# Mutating a nanobody against an archaeal anthranilate phosphoribosyltransferase

The surface this nanobody covers is largely helical, with charged side chains surrounding an exposed tryptophan and phenylalanine, and a strand and loops alongside. It belongs to an archaeal protein annotated as anthranilate phosphoribosyltransferase, possibly a single domain of it.

Target sequence: MTRAYVMLNCELGAEADVAEKLRGTDGVVDVFETIGAHDMMVVLEADNFEKAREAVTWGIQRLEKVRSTATLIRKD

Starting nanobody: QVQLVESGGGLVQAGGSLRLSCAASGSTFSYIGVGWYRQAPGKQRDFLAVIKSDGTTDYADSVKGRFTISRDNAKNTAYLQMNSLKVEDTAVYYCAAPESPYDEELYWGQGTQVTVSS

Co-folded model of the target and the binder:
Amino acid sequence: MTRAYVMLNCELGAEADVAEKLRGTDGVVDVFETIGAHDMMVVLEADNFEKAREAVTWGIQRLEKVRSTATLIRKD
Amino acid sequence: QVQLVESGGGLVQAGGSLRLSCAASGSTFSYIGVGWYRQAPGKQRDFLAVIKSDGTTDYADSVKGRFTISRDNAKNTAYLQMNSLKVEDTAVYYCAAPESPYDEELYWGQGTQVTVSS
Repeated sequence: MTRAYVMLNCELGAEADVAEKLRGTDGVVDVFETIGAHDMMVVLEADNFEKAREAVTWGIQRLEKVRSTATLIRKD
Repeated sequence: QVQLVESGGGLVQAGGSLRLSCAASGSTFSYIGVGWYRQAPGKQRDFLAVIKSDGTTDYADSVKGRFTISRDNAKNTAYLQMNSLKVEDTAVYYCAAPESPYDEELYWGQGTQVTVSS
């Protein structure tokens, strides 16, 4: 299992709608709004690094009103 | 660096079919997913379909049942079969893929025009 932390920016005012869609996305285990350089944090789990990357690209980045993502994967 | 070239666009009558190709070079194609998008004039680029590295697919609701995405890893090519075309499908069609399974950034082809006439 690989855990990824996805920092996300969305269109102003879209935070609740985006969060709802994220919570319905396969592999997502937590979603919360943040203060600072990013609007939200998404925690996801996937089988491996490659699956985590595909989940971000094809599951998160494609969502309407998501402007950008930056993904961190915990280094052991 | 991955390079993507779309082909197969053209003029087609409503109700007709087209098959688009997305030829990739300079990448480890079998390890990456490939997506198709389209952009009509004055509109944002819309997601249509993806085929992931493991062969699983997903589709936008607007094209489910009419479009089928597939891939041929031996030819480094992804395909979009478009059936039952409508005038509203008129757009420039793009394929997109990351350079490797470790990259978040998508690379885009130049696009191929599809025009559906009534």

All structures and changes in binding here are a computer model's predictions, not measurements. Residues are numbered sequentially along each chain, without an antibody numbering scheme, and mutations are always in the nanobody. Each candidate is built from and compared with the current lead, initially the starting nanobody.

## 1. Gly33→Pro + Val50→Leu

In CDR1, the backbone of Gly33 hydrogen-bonds to target Glu54, while Val50 in CDR2 rests against target Trp58. Predicted affinity is much lower, and the pair is dropped. The model cannot place this candidate reliably. Proline lacks a backbone NH and leucine needs more room, so either could be responsible.

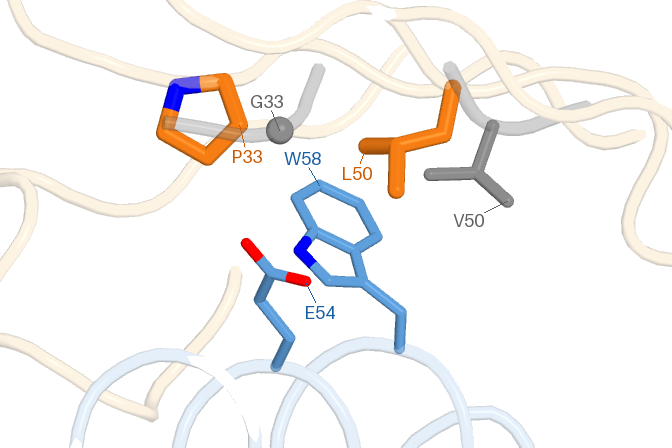
Gly33→Pro and Val50→Leu near target Glu54 and Trp58, with old side chains gray, new ones orange and target residues blue. In every panel, a dashed line is a polar contact in that particular model; only those that persist from model to model count as bonds in the text.

## 2. Asp103→Glu + Glu104→Asp

In CDR3, Asp103 only grazes target Arg53 and Thr57. Glu104 forms a salt bridge with target Arg53, touches Val56, and hydrogen-bonds to Gln61, Thr69 and Thr71. Predicted affinity is essentially unchanged, so the current lead stays. Asp104 keeps the bridge and those hydrogen-bond partners, and Glu103 gains a backbone bond to target Arg53. Either acid length seems workable.

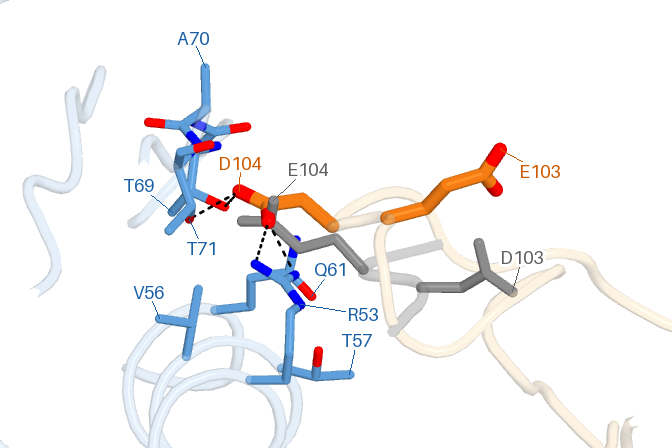
Asp103→Glu and Glu104→Asp beside target Arg53, Gln61, Thr69 and Thr71.

## 3. Ser53→Ile + Pro101→Ile

Ser53 in CDR2 hydrogen-bonds to target Glu54 through both side chain and backbone, and Pro101 in CDR3 touches target Glu50. The pair is predicted to boost binding greatly and becomes the current lead. Ile53 keeps the backbone bond and lies against target Glu50 and Glu54, while Ile101 reaches target Phe49. Even glutamates have nonpolar stems, so added hydrophobic burial plausibly explains the gain, though the credit cannot be divided.

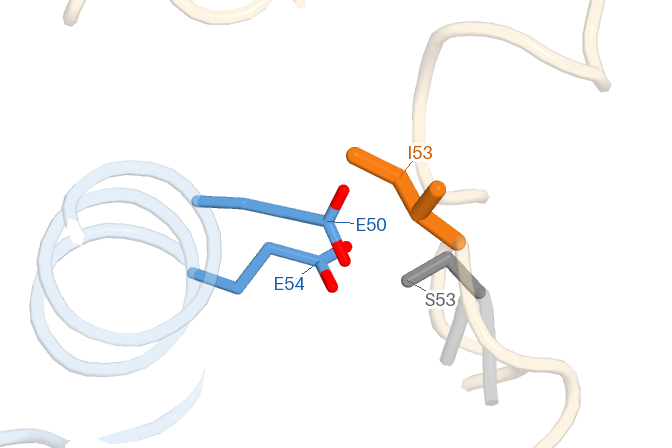
Ser53→Ile beside target Glu50 and Glu54.

## 4. Lys52→Tyr + Glu104→Asp

Lys52 in CDR2 lies against target Glu54 and Trp58, while Glu104 links target Arg53, Gln61 and the strand from Thr69 to Thr71. The predicted effect is positive, and both mutations are carried forward. Each new residue keeps largely the same partners, and Ile101 adds contact with target Glu50 and Arg53. Tyrosine's ring may cover the tryptophan better than a flexible lysine does, but neither mutation is isolated.

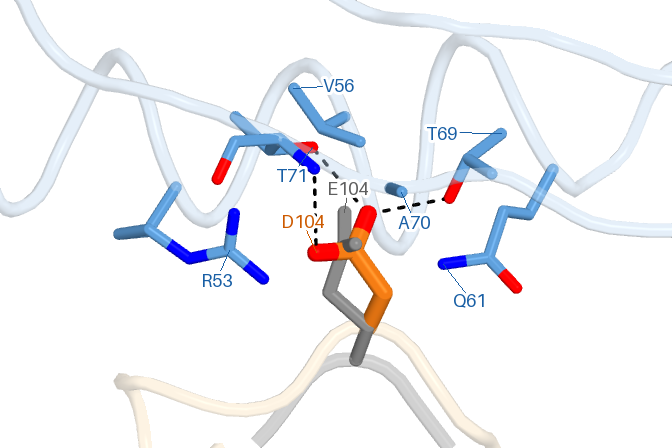
Glu104→Asp among target Arg53, Gln61, Thr69, Ala70 and Thr71.

## 5. Asp103→Ser

Asp103 now holds target Arg53 through a backbone hydrogen bond. The predicted effect is neutral, and Asp103 is retained. Serine makes the same bond, suggesting that the side chain's charge matters little here.

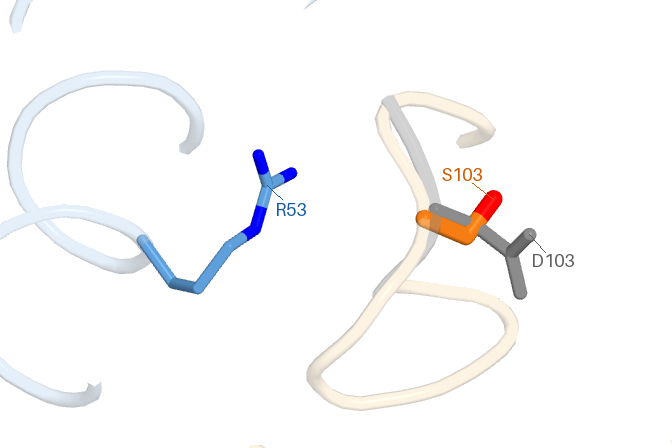
Asp103→Ser beside target Arg53.

## 6. Glu105→His

Glu105 in CDR3 has no lasting contact with the target. The mutation is predicted to diminish binding sharply and is discarded. Histidine makes no steady contact either, so the interface offers no explanation. An effect on loop shape or overall charge is possible.

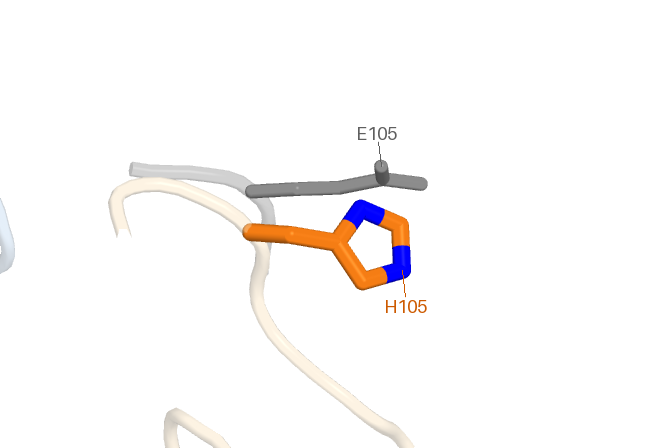
Glu105→His, with no target residue near enough to draw.

## 7. Gly35→Ser + Asp104→Asn

Gly35 in CDR1 brushes target Trp58, and Asp104 bridges to target Arg53 amid its hydrogen-bond network. Predicted affinity is far lower, leaving the current lead in place. No trustworthy binding arrangement emerges. Neutral asparagine cannot form the salt bridge, and serine may crowd the space near the tryptophan, so both are suspects.

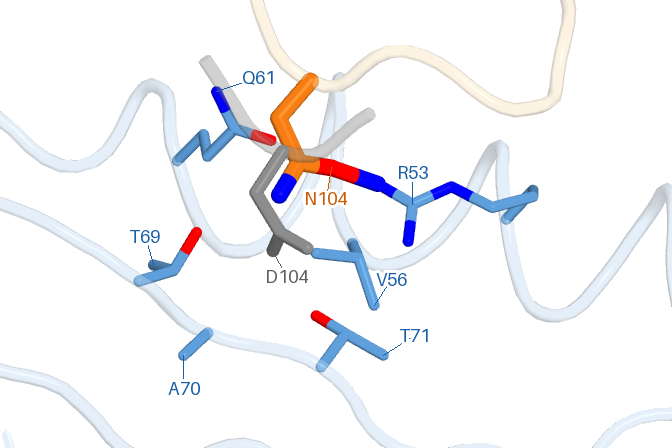
Asp104→Asn among target Arg53, Gln61, Thr69 and Thr71.

## 8. Val34→Ile

Val34 in CDR1 makes only glancing contact with target Trp58. Predicted affinity is higher, and this candidate becomes the current lead. Isoleucine's contact is just as faint and does not explain the gain. This position usually faces a nanobody's core, where an extra methylene might steady the loop.

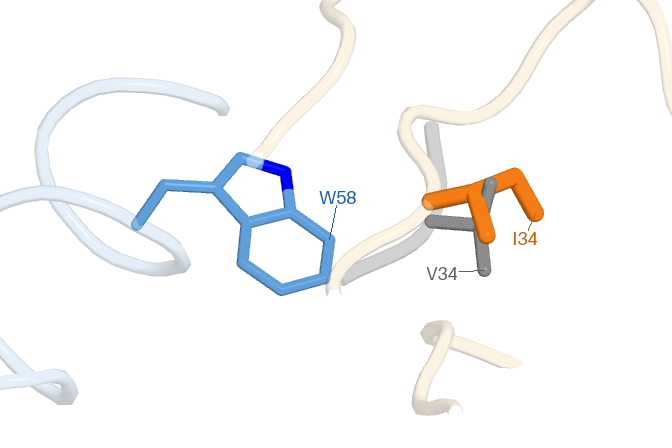
Val34→Ile near target Trp58.

## 9. Ile101→Pro + Asp103→Ser

Ile101 nestles against target Phe49 and Arg53, and both it and Asp103 make backbone hydrogen bonds to that arginine. The predicted effect is negative, so neither mutation is kept. The backbone bonds survive, but Pro101 loses the packing, and nanobody Leu106 loses contact with target Thr57 and Trp58. Since Asp103→Ser was neutral alone, proline is the likelier cause.

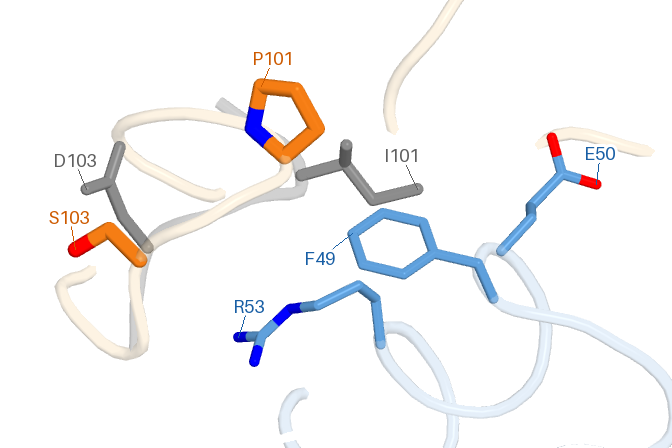
Ile101→Pro and Asp103→Ser near target Phe49, Glu50 and Arg53.

## 10. Gly33→Asn

In the current lead, Gly33 just skims target Glu54 and Trp58. The mutation is predicted to diminish binding greatly and is set aside. Asn33 hydrogen-bonds to target Glu54 and touches Trp58, but nanobody Ile53 loses its hold on target Glu50 and Glu54. A side chain here apparently gains contacts by displacing more valuable ones.

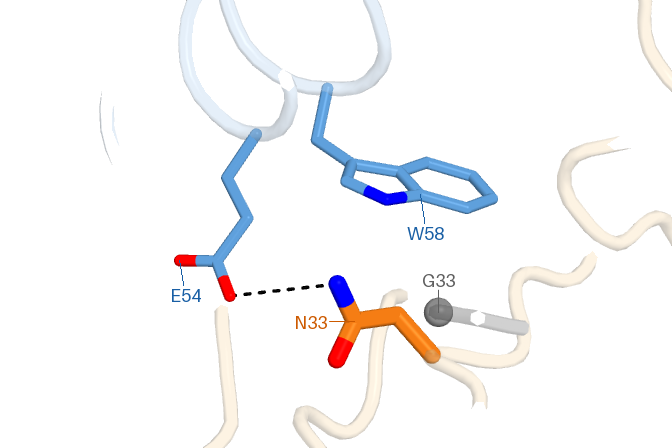
Gly33→Asn beside target Glu54 and Trp58.

## 11. Ile34→Ser + Asp58→Pro

Ile34 lightly brushes target Trp58, and Asp58 in CDR2 forms a salt bridge with target Arg62. The predicted effect is strongly negative, and the current lead stands. Ser34 remains marginal to the interface, Pro58 loses the bridge, and framework Gln44 loses a hydrogen bond to target Glu11. Lost charge pairing, a distorted backbone or a looser core could each contribute.

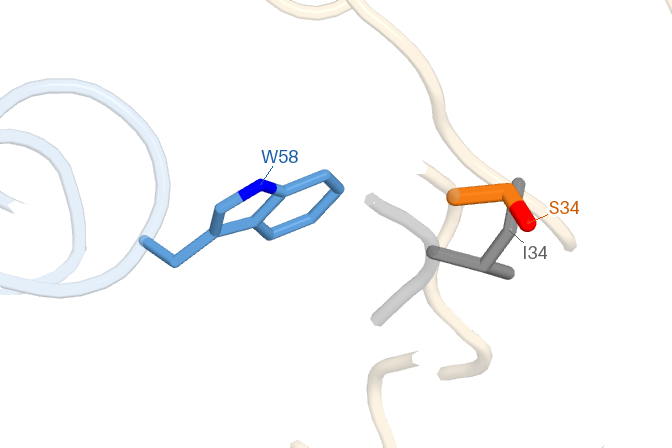
Ile34→Ser near target Trp58.

## 12. Gly33→Ile + Tyr52→His

Gly33 sits at the fringe of target Glu54 and Trp58, while Tyr52 presses against both. With predicted affinity much lower, this pair is left behind. The modelled complex is too uncertain to interpret. Crowding at position 33 would fit the asparagine result, though the smaller histidine ring may also cost contact.

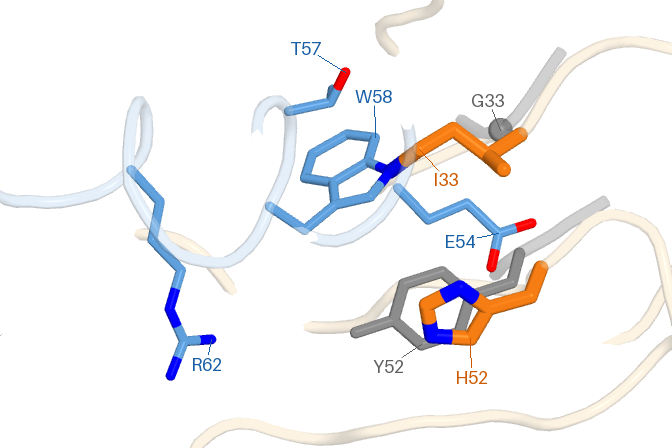
Gly33→Ile and Tyr52→His near target Glu54, Thr57, Trp58 and Arg62.

## 13. Tyr52→Lys + Ile53→Ser

Tyr52 and Ile53 together cover target Glu50, Glu54 and Trp58. Restoring the starting residues is predicted to diminish binding steeply, so the current lead is kept. Lys52 touches target Glu54 but misses Trp58, and Ser53 trades packing for a side-chain hydrogen bond to Glu54. Nonpolar coverage seems worth more here than that bond.

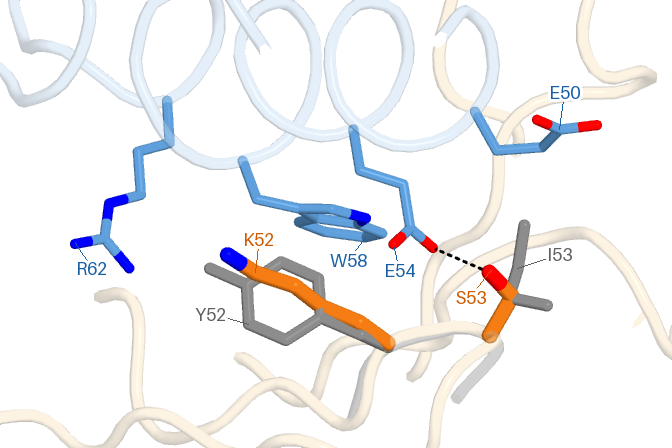
Tyr52→Lys and Ile53→Ser beside target Glu50, Glu54 and Trp58.

## 14. Ile53→Trp + Asp54→Asn

Ile53 fits against target Glu50 and Glu54, and neighboring Asp54 forms a salt bridge with target Lys51. The predicted effect is heavily negative, and neither mutation advances. The model finds no dependable fit. Tryptophan may be too bulky, and asparagine gives up the charge that pairs with the lysine.

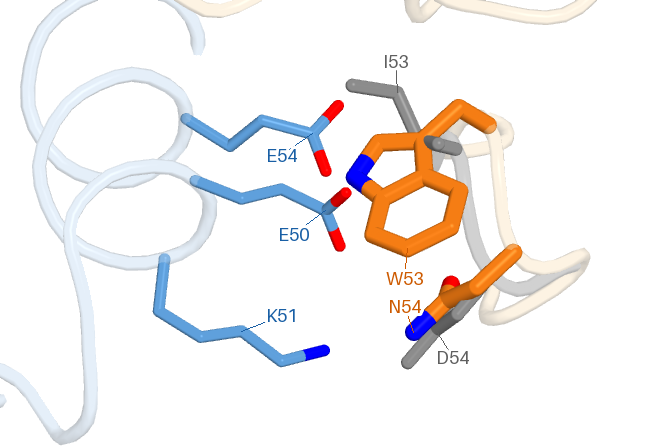
Ile53→Trp and Asp54→Asn laid onto the earlier design's pose, near target Glu50, Lys51 and Glu54.

## 15. Val50→Thr + Asp58→Gln

Val50 contacts target Trp58, and Asp58 pairs with target Arg62. Predicted affinity is again far lower, and the pair is dropped. The candidate's position on the target is uncertain. Threonine would put a hydroxyl where a methyl met the ring, and glutamine cannot form the salt bridge; either might account for the loss.

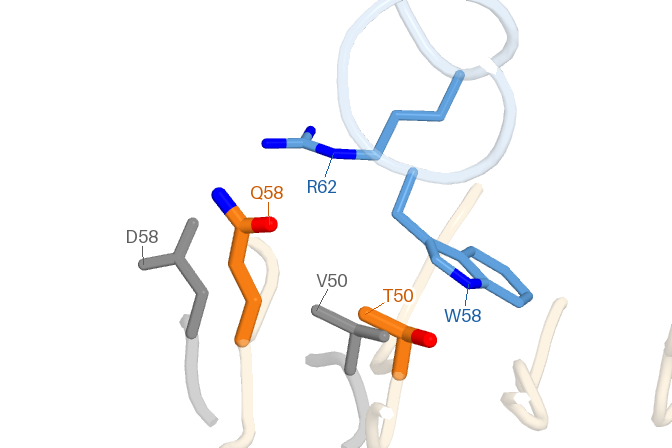
Val50→Thr and Asp58→Gln beside target Trp58 and Arg62.

## 16. Ile53→Leu + Asp103→Ser

Ile53 lies across target Glu50 and Glu54, with a backbone bond to the latter, and the Asp103 backbone bonds to target Arg53. The pair is predicted to diminish binding greatly, so the current lead remains. Both backbone bonds persist, but Leu53 loses the packing and nanobody Leu106 loses contact with target Trp58. Given the earlier tolerance of Ser103, leucine is the probable cause, suggesting that isoleucine's branching matters beyond its hydrophobicity.

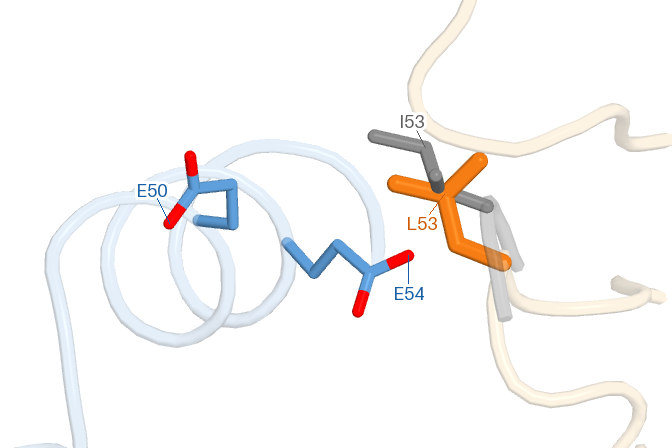
Ile53→Leu beside target Glu50 and Glu54.

## The resulting nanobody

Candidate 8 is the best overall, carrying Val34→Ile + Lys52→Tyr + Ser53→Ile + Pro101→Ile + Glu104→Asp. Its interface is confidently modelled, and its predicted affinity is much higher than the starting nanobody's.

Final sequence: QVQLVESGGGLVQAGGSLRLSCAASGSTFSYIGIGWYRQAPGKQRDFLAVIYIDGTTDYADSVKGRFTISRDNAKNTAYLQMNSLKVEDTAVYYCAAPESIYDDELYWGQGTQVTVSS

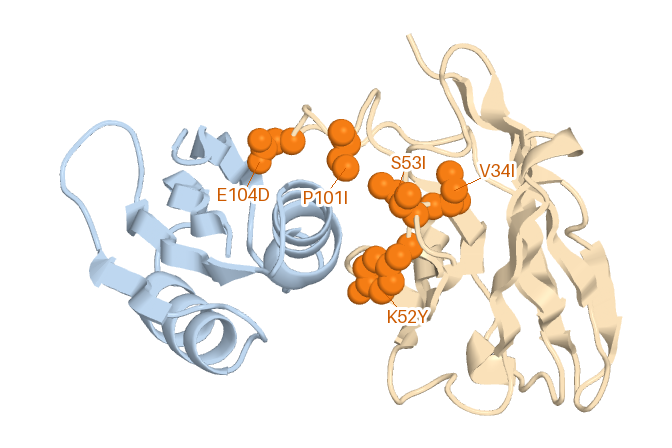
The whole final complex, with the target pale blue, the nanobody pale orange and side chains that differ from the start as orange spheres.

## What this target wants from a binder

The predictions favor closely fitted nonpolar side chains along the helix. Nanobody Val50, Tyr52 and Leu106 surround target Trp58, Ile53 covers target Glu50 and Glu54, and Ile101 and Tyr102 meet target Phe49. Isoleucine is also preferred to valine at nanobody position 34, probably for internal support.

Around this packing, the favored design pairs acids with the target's positive charges: nanobody Asp54 with target Lys51, Asp58 with target Arg62, and Asp104 with target Arg53. Position 104 also hydrogen-bonds to the target's strand and appears to accept either acid. Every candidate that removes one of these charges fares much worse, although each carries a second mutation. Position 103 contributes through its backbone and is more permissive.

The predictions argue against adding a side chain at Gly33, replacing Ile53 even with leucine, returning proline to position 101, or putting histidine at 105. Above all, they favor preserving the packing on the helix over gaining an extra hydrogen bond at its expense.